# Reading a nanobody interface on 6-carboxy-5,6,7,8-tetrahydropterin synthase

The target is a bacterial enzyme, 6-carboxy-5,6,7,8-tetrahydropterin synthase, and the binder is a nanobody of 122 residues.

Target sequence: MYTVSKTFSFCYGHRLVGDHTKCRHLHGHTAKVTISLRQEKLDEKGMVVHFAKLKETIGKWIDDEIDHTMLLSENDPIKEMLAKSGERFLLLPFSPTAENLARYIFEKTKEFGFPVEQVELWESENAKAMYSI

Starting nanobody: EVQLVESGGGLVQAGGSLRLFCAASGFTVSNYLTAWLRQAPGKRREWVAMILRSGSTIYADSVKDRFTISRDNAKNTVSLQMNSLKPEDTAIYFCAANKNDTVPRNDGYQHWGQGTQVTVSS

The predicted pose of the binder on its target:
């Protein structure tokens, strides 16, 4: 089995509705996400995938949808205030935890047709969440 | 060539109703989030209602329970039913659309209609 990985950097804001810590308040992270692909056979050029393809698809999607964006649960009541203020945000059908965001990026990478094995999301240099097969 | 064409604006007495339509061509409305925004004279353009790609809707507090946004995928249109109209609802109403799931800033929509005037007399 062959495995290749690519890392993207981005930043986002969020809050965890109902949490009893400071995470219940709006805050942000400068994050890194590492996407690992796994495949039994290489293509005719000896690759799992050309890394430019990842940049052009999932990388661009991260830049267009996630980067510099407030990530909210769809049930978060602050969405109306953000919309009223004309702010940029994305509603998600889950709590925007690092764990759920790692899974979200995993599923999006899979939708682009890549043989994704693992997504690892670092919220800081010392904390990560991972979603894998 | 992507186009949004608004219709249904006009003059109405306070307490009356209007239905605005936004006809889309060059793209499929179910693949875009769509919003209605309005601009009264001398004011900033403000968001009124939106319908997300998922079909979920969000309303400004000032219009909640009076306005309904809906999408007709077969006709490739988005509409805004406006009930219990007030003089404060007087504005140019714009239909705007964005390809992404992420809600843009009010001036960041990719496609805009020409605007349709709604005037509510007392």
């Amino acid at each position: 089995m062959y495995t290749v990985s690519k890392t993207f950097s981005f930043c986002y804001g969020h809050r965890l509705v109902g949490d009893h810590t400071k995470c219940r308040h709006l805050h942000g992270h400068t994050a890194k996400v590492t996407i690992s692909l796994r495949q039994e056979k290489l293509d005719e050029k000896g690759m799992v995938v050309h890394f430019a393809k990842l940049k052009e698809t999932i990388g661009k999607w991260i830049d267009d949808e996630i980067d510099h964006t407030m990530l909210l649960s769809e049930n978060d009541p602050i969405k109306e205030m953000l919309a009223k203020s004309g702010e940029r945000f994305l509603l998600l059908p889950f709590s925007p935890t690092a764990e759920n965001l790692a899974r979200y990026i995993f599923e999006k990478t899979k939708e682009f047709g890549f043989p994704v094995e693992q997504v690892e999301l670092w919220e800081s240099e010392n904390a990560k969440a991972m979603y894998s097969i | 060539e992507v186009q949004l064409v608004e219709s249904g604006g006009g003059l109405v007495q306070a307490g009356g109703s209007l239905r605005l339509f936004c006809a889309a061509s060059g793209f499929t409305v179910s693949n875009y989030l769509t919003a209605w925004l309005r601009q009264a004279p001398g004011k900033r353009r403000e968001w009124v209602a939106m319908i997300l790609r998922s079909g979920s809707t969000i309303y400004a507090d000032s219009v909640k329970d009076r306005f309904t946004i809906s999408r007709d995928n077969a006709k490739n249109t988005v509409s805004l039913q406006m009930n219990s109209l007030k003089p404060e609802d007087t504005a140019i109403y714009f239909c705007a659309a964005n390809k992404n799931d992420t809600v843009p800033r009010n001036d960041g929509y990719q496609h805009w209609g020409q605007g349709t005037q709604v005037t509510v007399s007392s």

The site on the target spans helices (E65, K79, E80, A83, K84), a strand (F89, L90, L91) and loops (T69, E74, G86, E87, R88). Numbering runs sequentially along each chain, with no antibody scheme.

Every structure and binding effect here, however plausible, is computed rather than measured. Each variant is made from, and compared with, the best design so far, called the incumbent.

## I58->T/T102->F

The binder's I58, in CDR2, rests against target E80. Its T102, in CDR3, hydrogen-bonds to target E65 and lies against E65 and R88. Does I58->T/T102->F improve predicted recognition of the target?

No, it worsens greatly, and the variant has no reliable pose. Phenylalanine lacks threonine's hydroxyl, a plausible cause, but either substitution could be responsible.

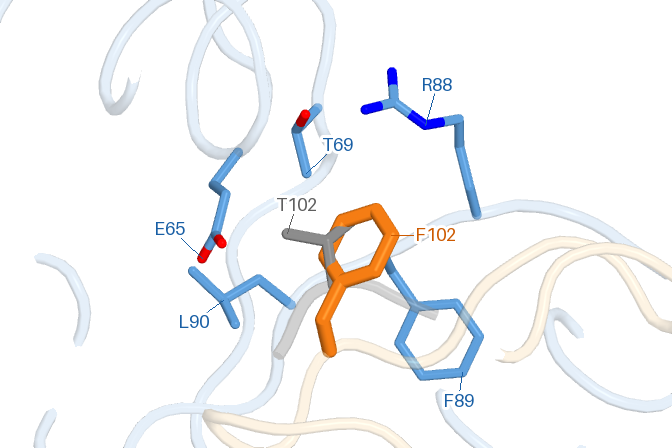
T102->F near target E65, R88 and L90, with the old side chain gray, the new one orange and target residues blue. In every panel, a dashed line is a polar contact in that particular model; the discussion ignores those that don't recur across predictions.

## T102->K/R105->N

In CDR3, T102 bonds to both the backbone and side chain of target E65, while R105 only grazes target G86, E87 and R88. What verdict describes the predicted effect of T102->K/R105->N on binding?

Decline, and a steep one, with no dependable pose. Lysine complements glutamate in charge, but is probably too long to reproduce threonine's close hydrogen bonds. Its effect is not separated from that of R105->N.

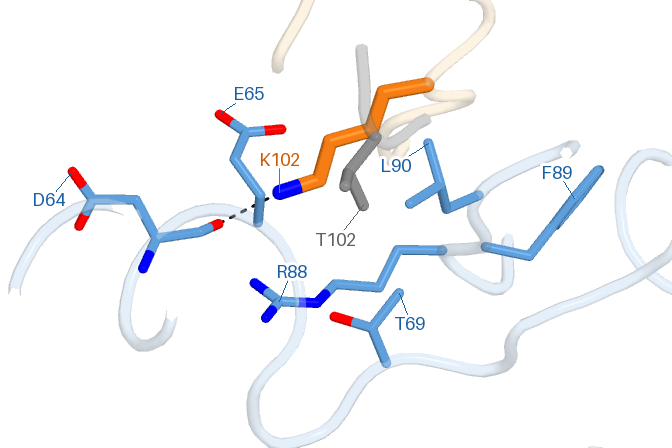
T102->K near target D64, E65 and R88.

## T102->G/P104->K

T102->G removes the side chain facing target E65, and P104->K replaces a CDR3 proline that brushes target E87. Is this variant predicted to bind more tightly or more loosely than the incumbent?

Far more loosely, and its placement is uncertain. Besides losing the hydroxyl, the loop may become floppier on gaining glycine and giving up proline.

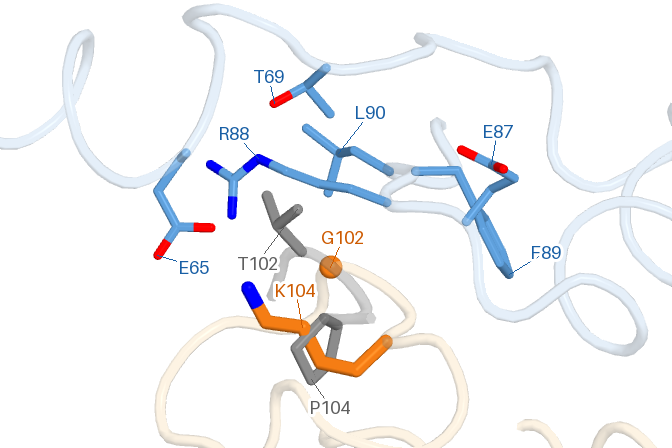
T102->G/P104->K laid onto the earlier design's pose, near target E65, E87 and R88.

## N100->L/V103->Y

In CDR3, N100 leans on target E65, while V103 sits against target F89 and bonds to it backbone to backbone. True or false: N100->L/V103->Y is expected to bind less tightly than the incumbent?

True, and no trustworthy pose emerges. Leucine offers a carboxylate no polar partner, and tyrosine may be too large for valine's place, but the pair leaves the cause open.

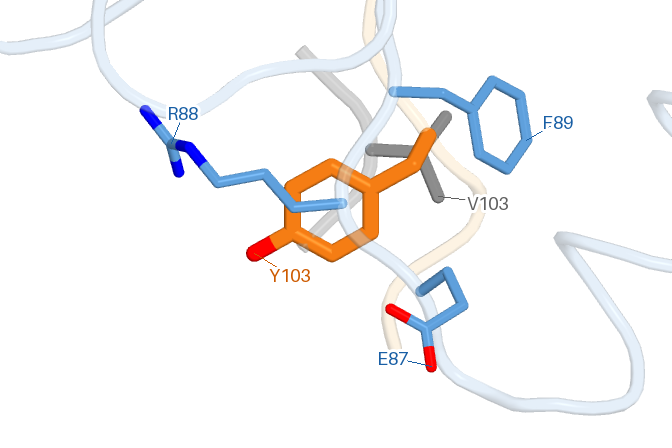
V103->Y near target E87, R88 and F89.

## L52->A

The binder's L52, in CDR2, makes a hydrophobic contact with target L91. Does L52->A confer better predicted recognition?

No, recognition worsens, and the binder cannot be placed with confidence. Alanine's methyl group is probably too short to cover L91 as leucine does.

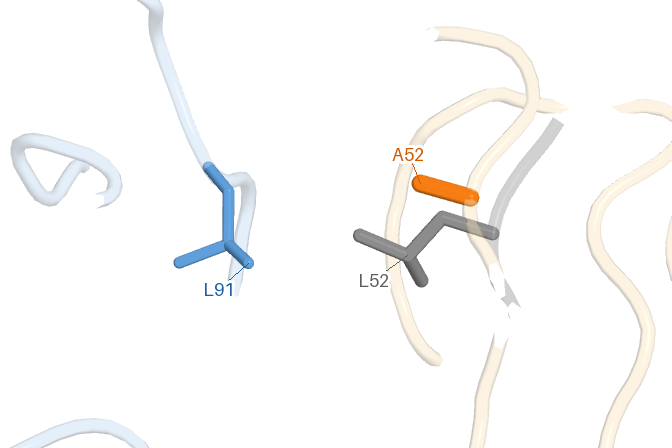
L52->A beside target L91.

## N100->D

N100->D turns the CDR3 amide resting on target E65 into a carboxylate of similar shape. What happens to predicted binding?

Decline. There is no settled pose to inspect, but repulsion between the new aspartate and E65 is a reasonable inference.

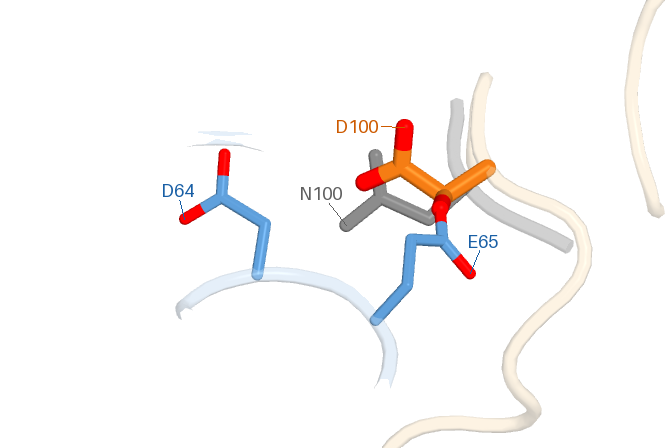
N100->D near target D64 and E65.

## V103->N

V103->N puts a polar side chain where the CDR3 valine meets target F89. Relative to the incumbent, is the modelled binding tighter or looser?

Much looser, with no reliable pose. Asparagine can in principle make the same backbone bond, so the loss suggests that valine's side chain matters: it is compact, nonpolar and well suited to strand geometry.

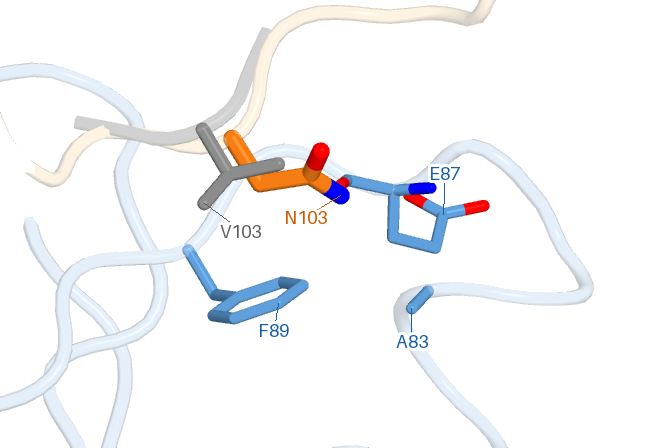
V103->N near target A83, E87 and F89.

## S56->I/N98->Y

Neither S56 in CDR2 nor N98 in CDR3 has a steady contact with the target. True or false: S56->I/N98->Y is predicted to bind less tightly than the incumbent?

False; predicted binding tightens, and this variant becomes the incumbent. I56 lies against target E74 and L91, Y98 skims target D64 and R88, and the binder's I58 now reaches target K79. Extra nonpolar cover for L91 may help, though neither substitution is tested alone.

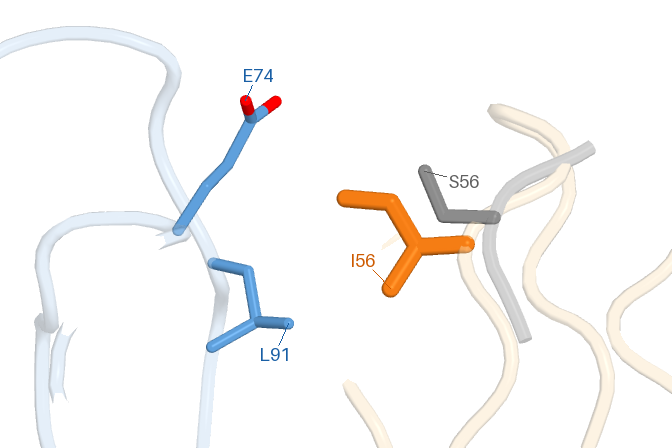
S56->I near target E74 and L91.

## N100->D with I56 and Y98

In the new incumbent, the binder's N100 both touches and hydrogen-bonds to target E65. Does N100->D improve predicted recognition in this setting?

No, it worsens. D100 stays against E65, bringing negative charges together without the hydrogen bond, and the binder's D101 loses its backbone bond to E65. This supports repulsion as the explanation in both backgrounds.

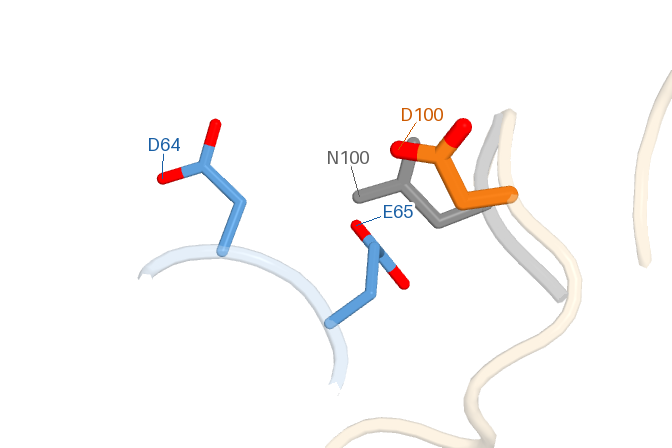
N100->D beside target D64 and E65.

## D101->P

D101, in CDR3, hydrogen-bonds to target E65 through its backbone. Which word sums up the predicted binding consequence of D101->P?

Decline, a large one, leaving the pose unresolved. Proline has no backbone NH to donate and restricts the loop's shape, and either property could disrupt the hold on E65.

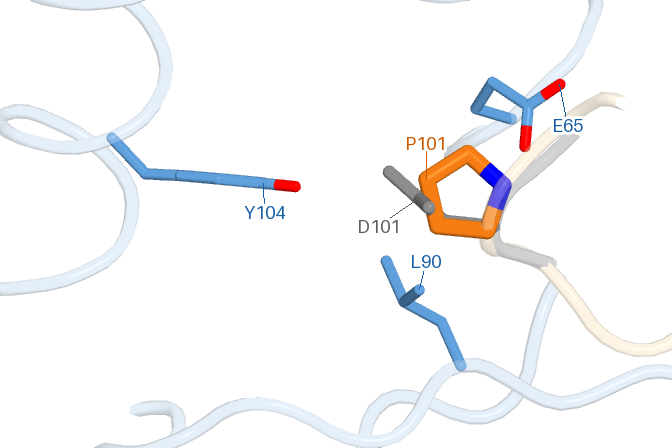
D101->P near the target's E65, L90 and Y104.

## D101->G/R105->N

D101->G strips the side chain from that same partner of target E65, while R105->N shortens a CDR3 residue in light contact with target G86 and R88. Is the variant expected to be a tighter or a looser binder?

Looser. G101 keeps the backbone bond, and N105 brushes only G86. These small contact changes do not explain the result well, although added loop flexibility might.

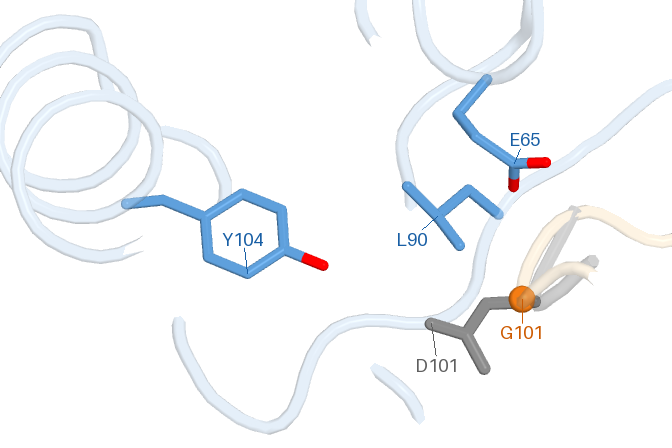
D101->G near the target's E65, L90 and Y104.

## I58->L/N100->A

The binder's I58 now touches target K79, E80 and F89, and its N100 hydrogen-bonds to target E65. True or false: I58->L/N100->A weakens predicted binding?

False; the prediction is for tighter binding, and both substitutions join the incumbent. L58 keeps the same neighbors, while A100 hardly reaches E65. In the binder's framework, D61 no longer sits near the like charge of target E80, but K64 loses its salt bridge to it. The contacts give no clear reason for the gain, though the bond from N100 appears dispensable.

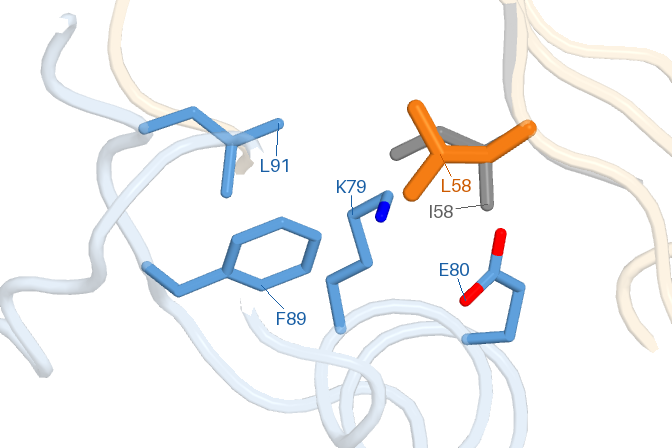
I58->L near target K79, E80, F89 and L91.

## Y59->M

Y59, in CDR2, makes only glancing contact with target E80. Does Y59->M improve predicted recognition?

No; recognition is essentially unaffected, and the incumbent keeps Y59. Methionine touches E80 just as lightly, suggesting that this position contributes little to the interface.

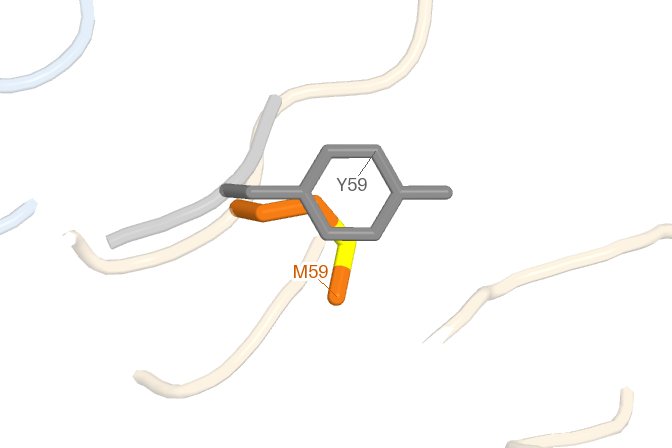
Y59->M, with no target residue close enough to be drawn.

## G108->E

G108, in CDR3, has no side chain and no lasting contact with the target. What verdict describes the computed effect of G108->E on binding?

Improvement, so this variant becomes the incumbent. E108 forms a salt bridge with target R88, which also gains a hydrogen bond from the binder's Y98 and closer contact with its R105. The charge pair probably helps hold the target's arginine where these neighbors can engage it.

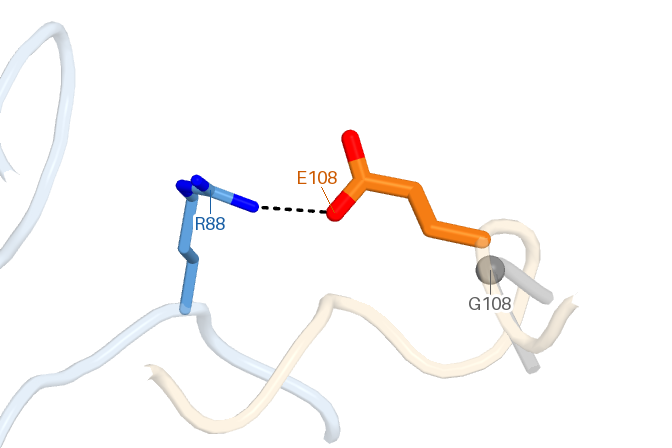
G108->E beside target R88.

## T102->Y/R105->Q

The binder's T102 bonds to target E65 and nestles among E65, R88 and L90, while its R105 rests on R88. Is T102->Y/R105->Q predicted to bind more tightly or more loosely than the incumbent?

Far more loosely. Y102 keeps those neighbors and hydrogen-bonds to R88, and Q105 only grazes target G86 and R88. The bonds from binder positions 101 and 102 to E65 vanish, as do those from Y98 and E108 to R88. The bulky ring may unsettle the loop, though R105->Q could contribute.

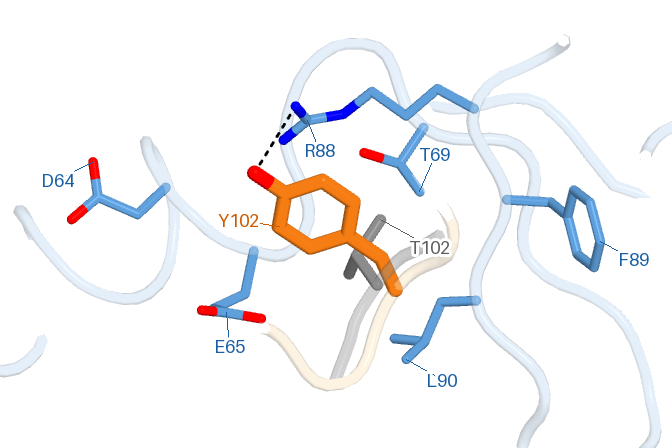
T102->Y near target E65, R88 and L90.

## L58->Y

In the incumbent, CDR2 residue L58 fits against target K79 and F89. True or false: L58->Y is modelled to bind less tightly?

True, by a wide margin. Y58 contacts target L91 instead, while the binder's L52 loses L91 and its I56 loses target E74. Tyrosine seems too large for leucine's niche and may displace its CDR2 neighbors.

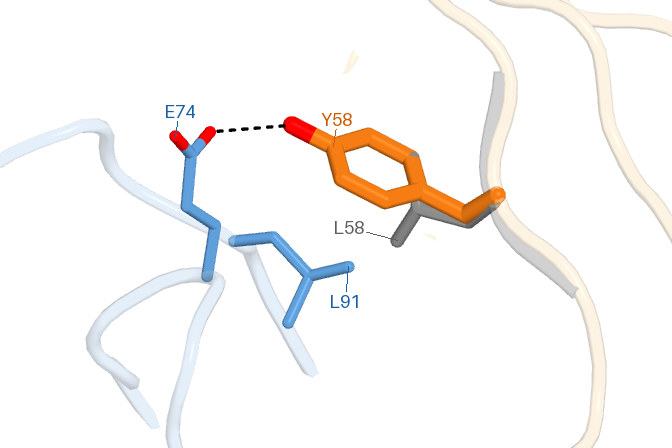
L58->Y near target E74 and L91, with the old binder laid onto the new pose.

## V103->Y

The binder's V103 still lies against target F89 and pairs with its backbone. Does V103->Y, on its own, confer better predicted recognition?

No, recognition worsens sharply, and no convincing pose remains. Together with the asparagine variant, this suggests that the position needs a side chain both small and nonpolar.

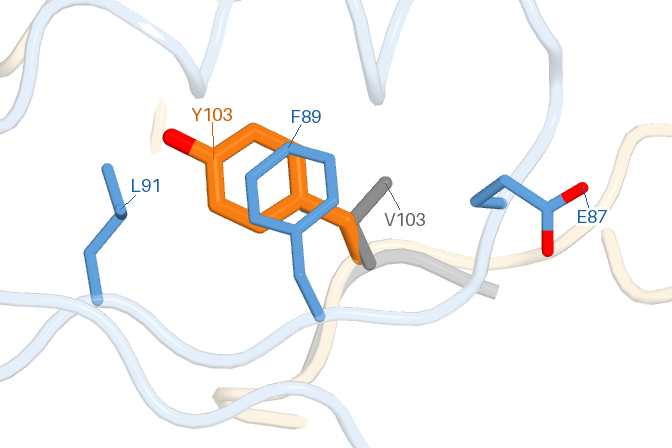
V103->Y near target E87, F89 and L91.

## E108->L

E108->L replaces the CDR3 salt-bridge partner of target R88 with an uncharged residue of comparable size. What is the expected consequence for binding?

Decline, so E108 stays. L108 finds no steady contact, and R88 loses its bond to binder Y98 and its close contact with binder R105. Glutamate outperforms both glycine and leucine here, which points to charge as its useful property.

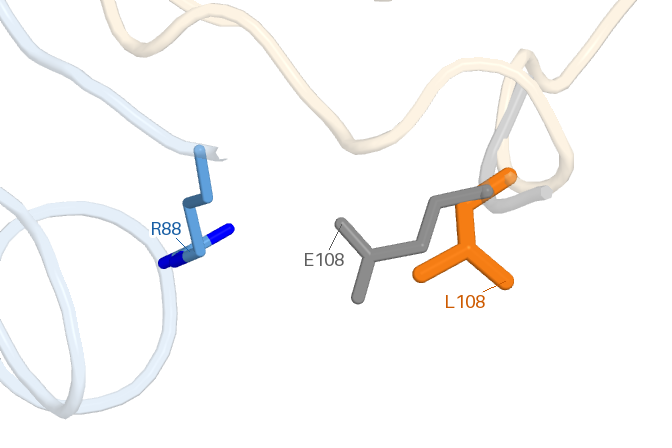
E108->L beside target R88.

## What the predictions favor

The best design overall carries S56->I/I58->L/N98->Y/N100->A/G108->E. It is predicted to bind far better than the starting nanobody, with a confidently modelled interface.

Final nanobody: EVQLVESGGGLVQAGGSLRLFCAASGFTVSNYLTAWLRQAPGKRREWVAMILRSGITLYADSVKDRFTISRDNAKNTVSLQMNSLKPEDTAIYFCAAYKADTVPRNDEYQHWGQGTQVTVSS

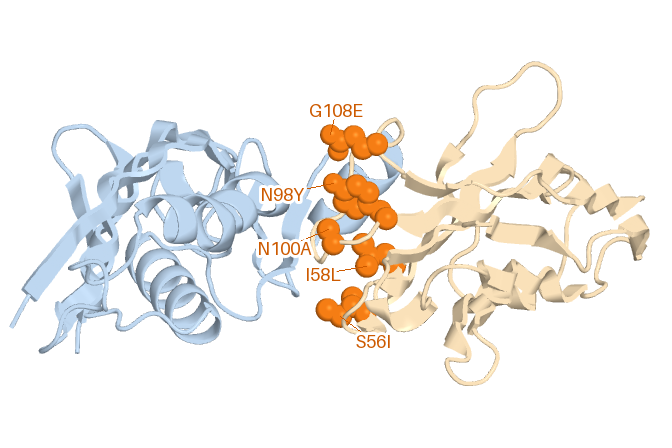
The whole final complex, with the target pale blue, the binder pale orange and side chains that differ from the start as orange spheres.

In CDR3, the predictions favor a close fit to target E65 and F89. That means a backbone able to donate a hydrogen bond at binder position 101, a small hydroxyl-bearing threonine at 102 and a compact, nonpolar valine at 103. Every variant that replaces T102 fares far worse, although each also carries another substitution. Target R88 is best met by a negative charge at binder position 108, supported by Y98 and R105.

In CDR2, the predictions favor aliphatic side chains: L52 and I56 over target L91, and L58 against target K79 and F89. Framework W47 rests on target A83 and K84 in both the starting and final designs, but its importance is untested.

On the binder, the predictions argue against aspartate at 100, proline at 101, bulky residues or glycine at 102, and tyrosine or asparagine at 103. They also disfavor trimming L52, enlarging L58 to tyrosine and removing the charge from E108.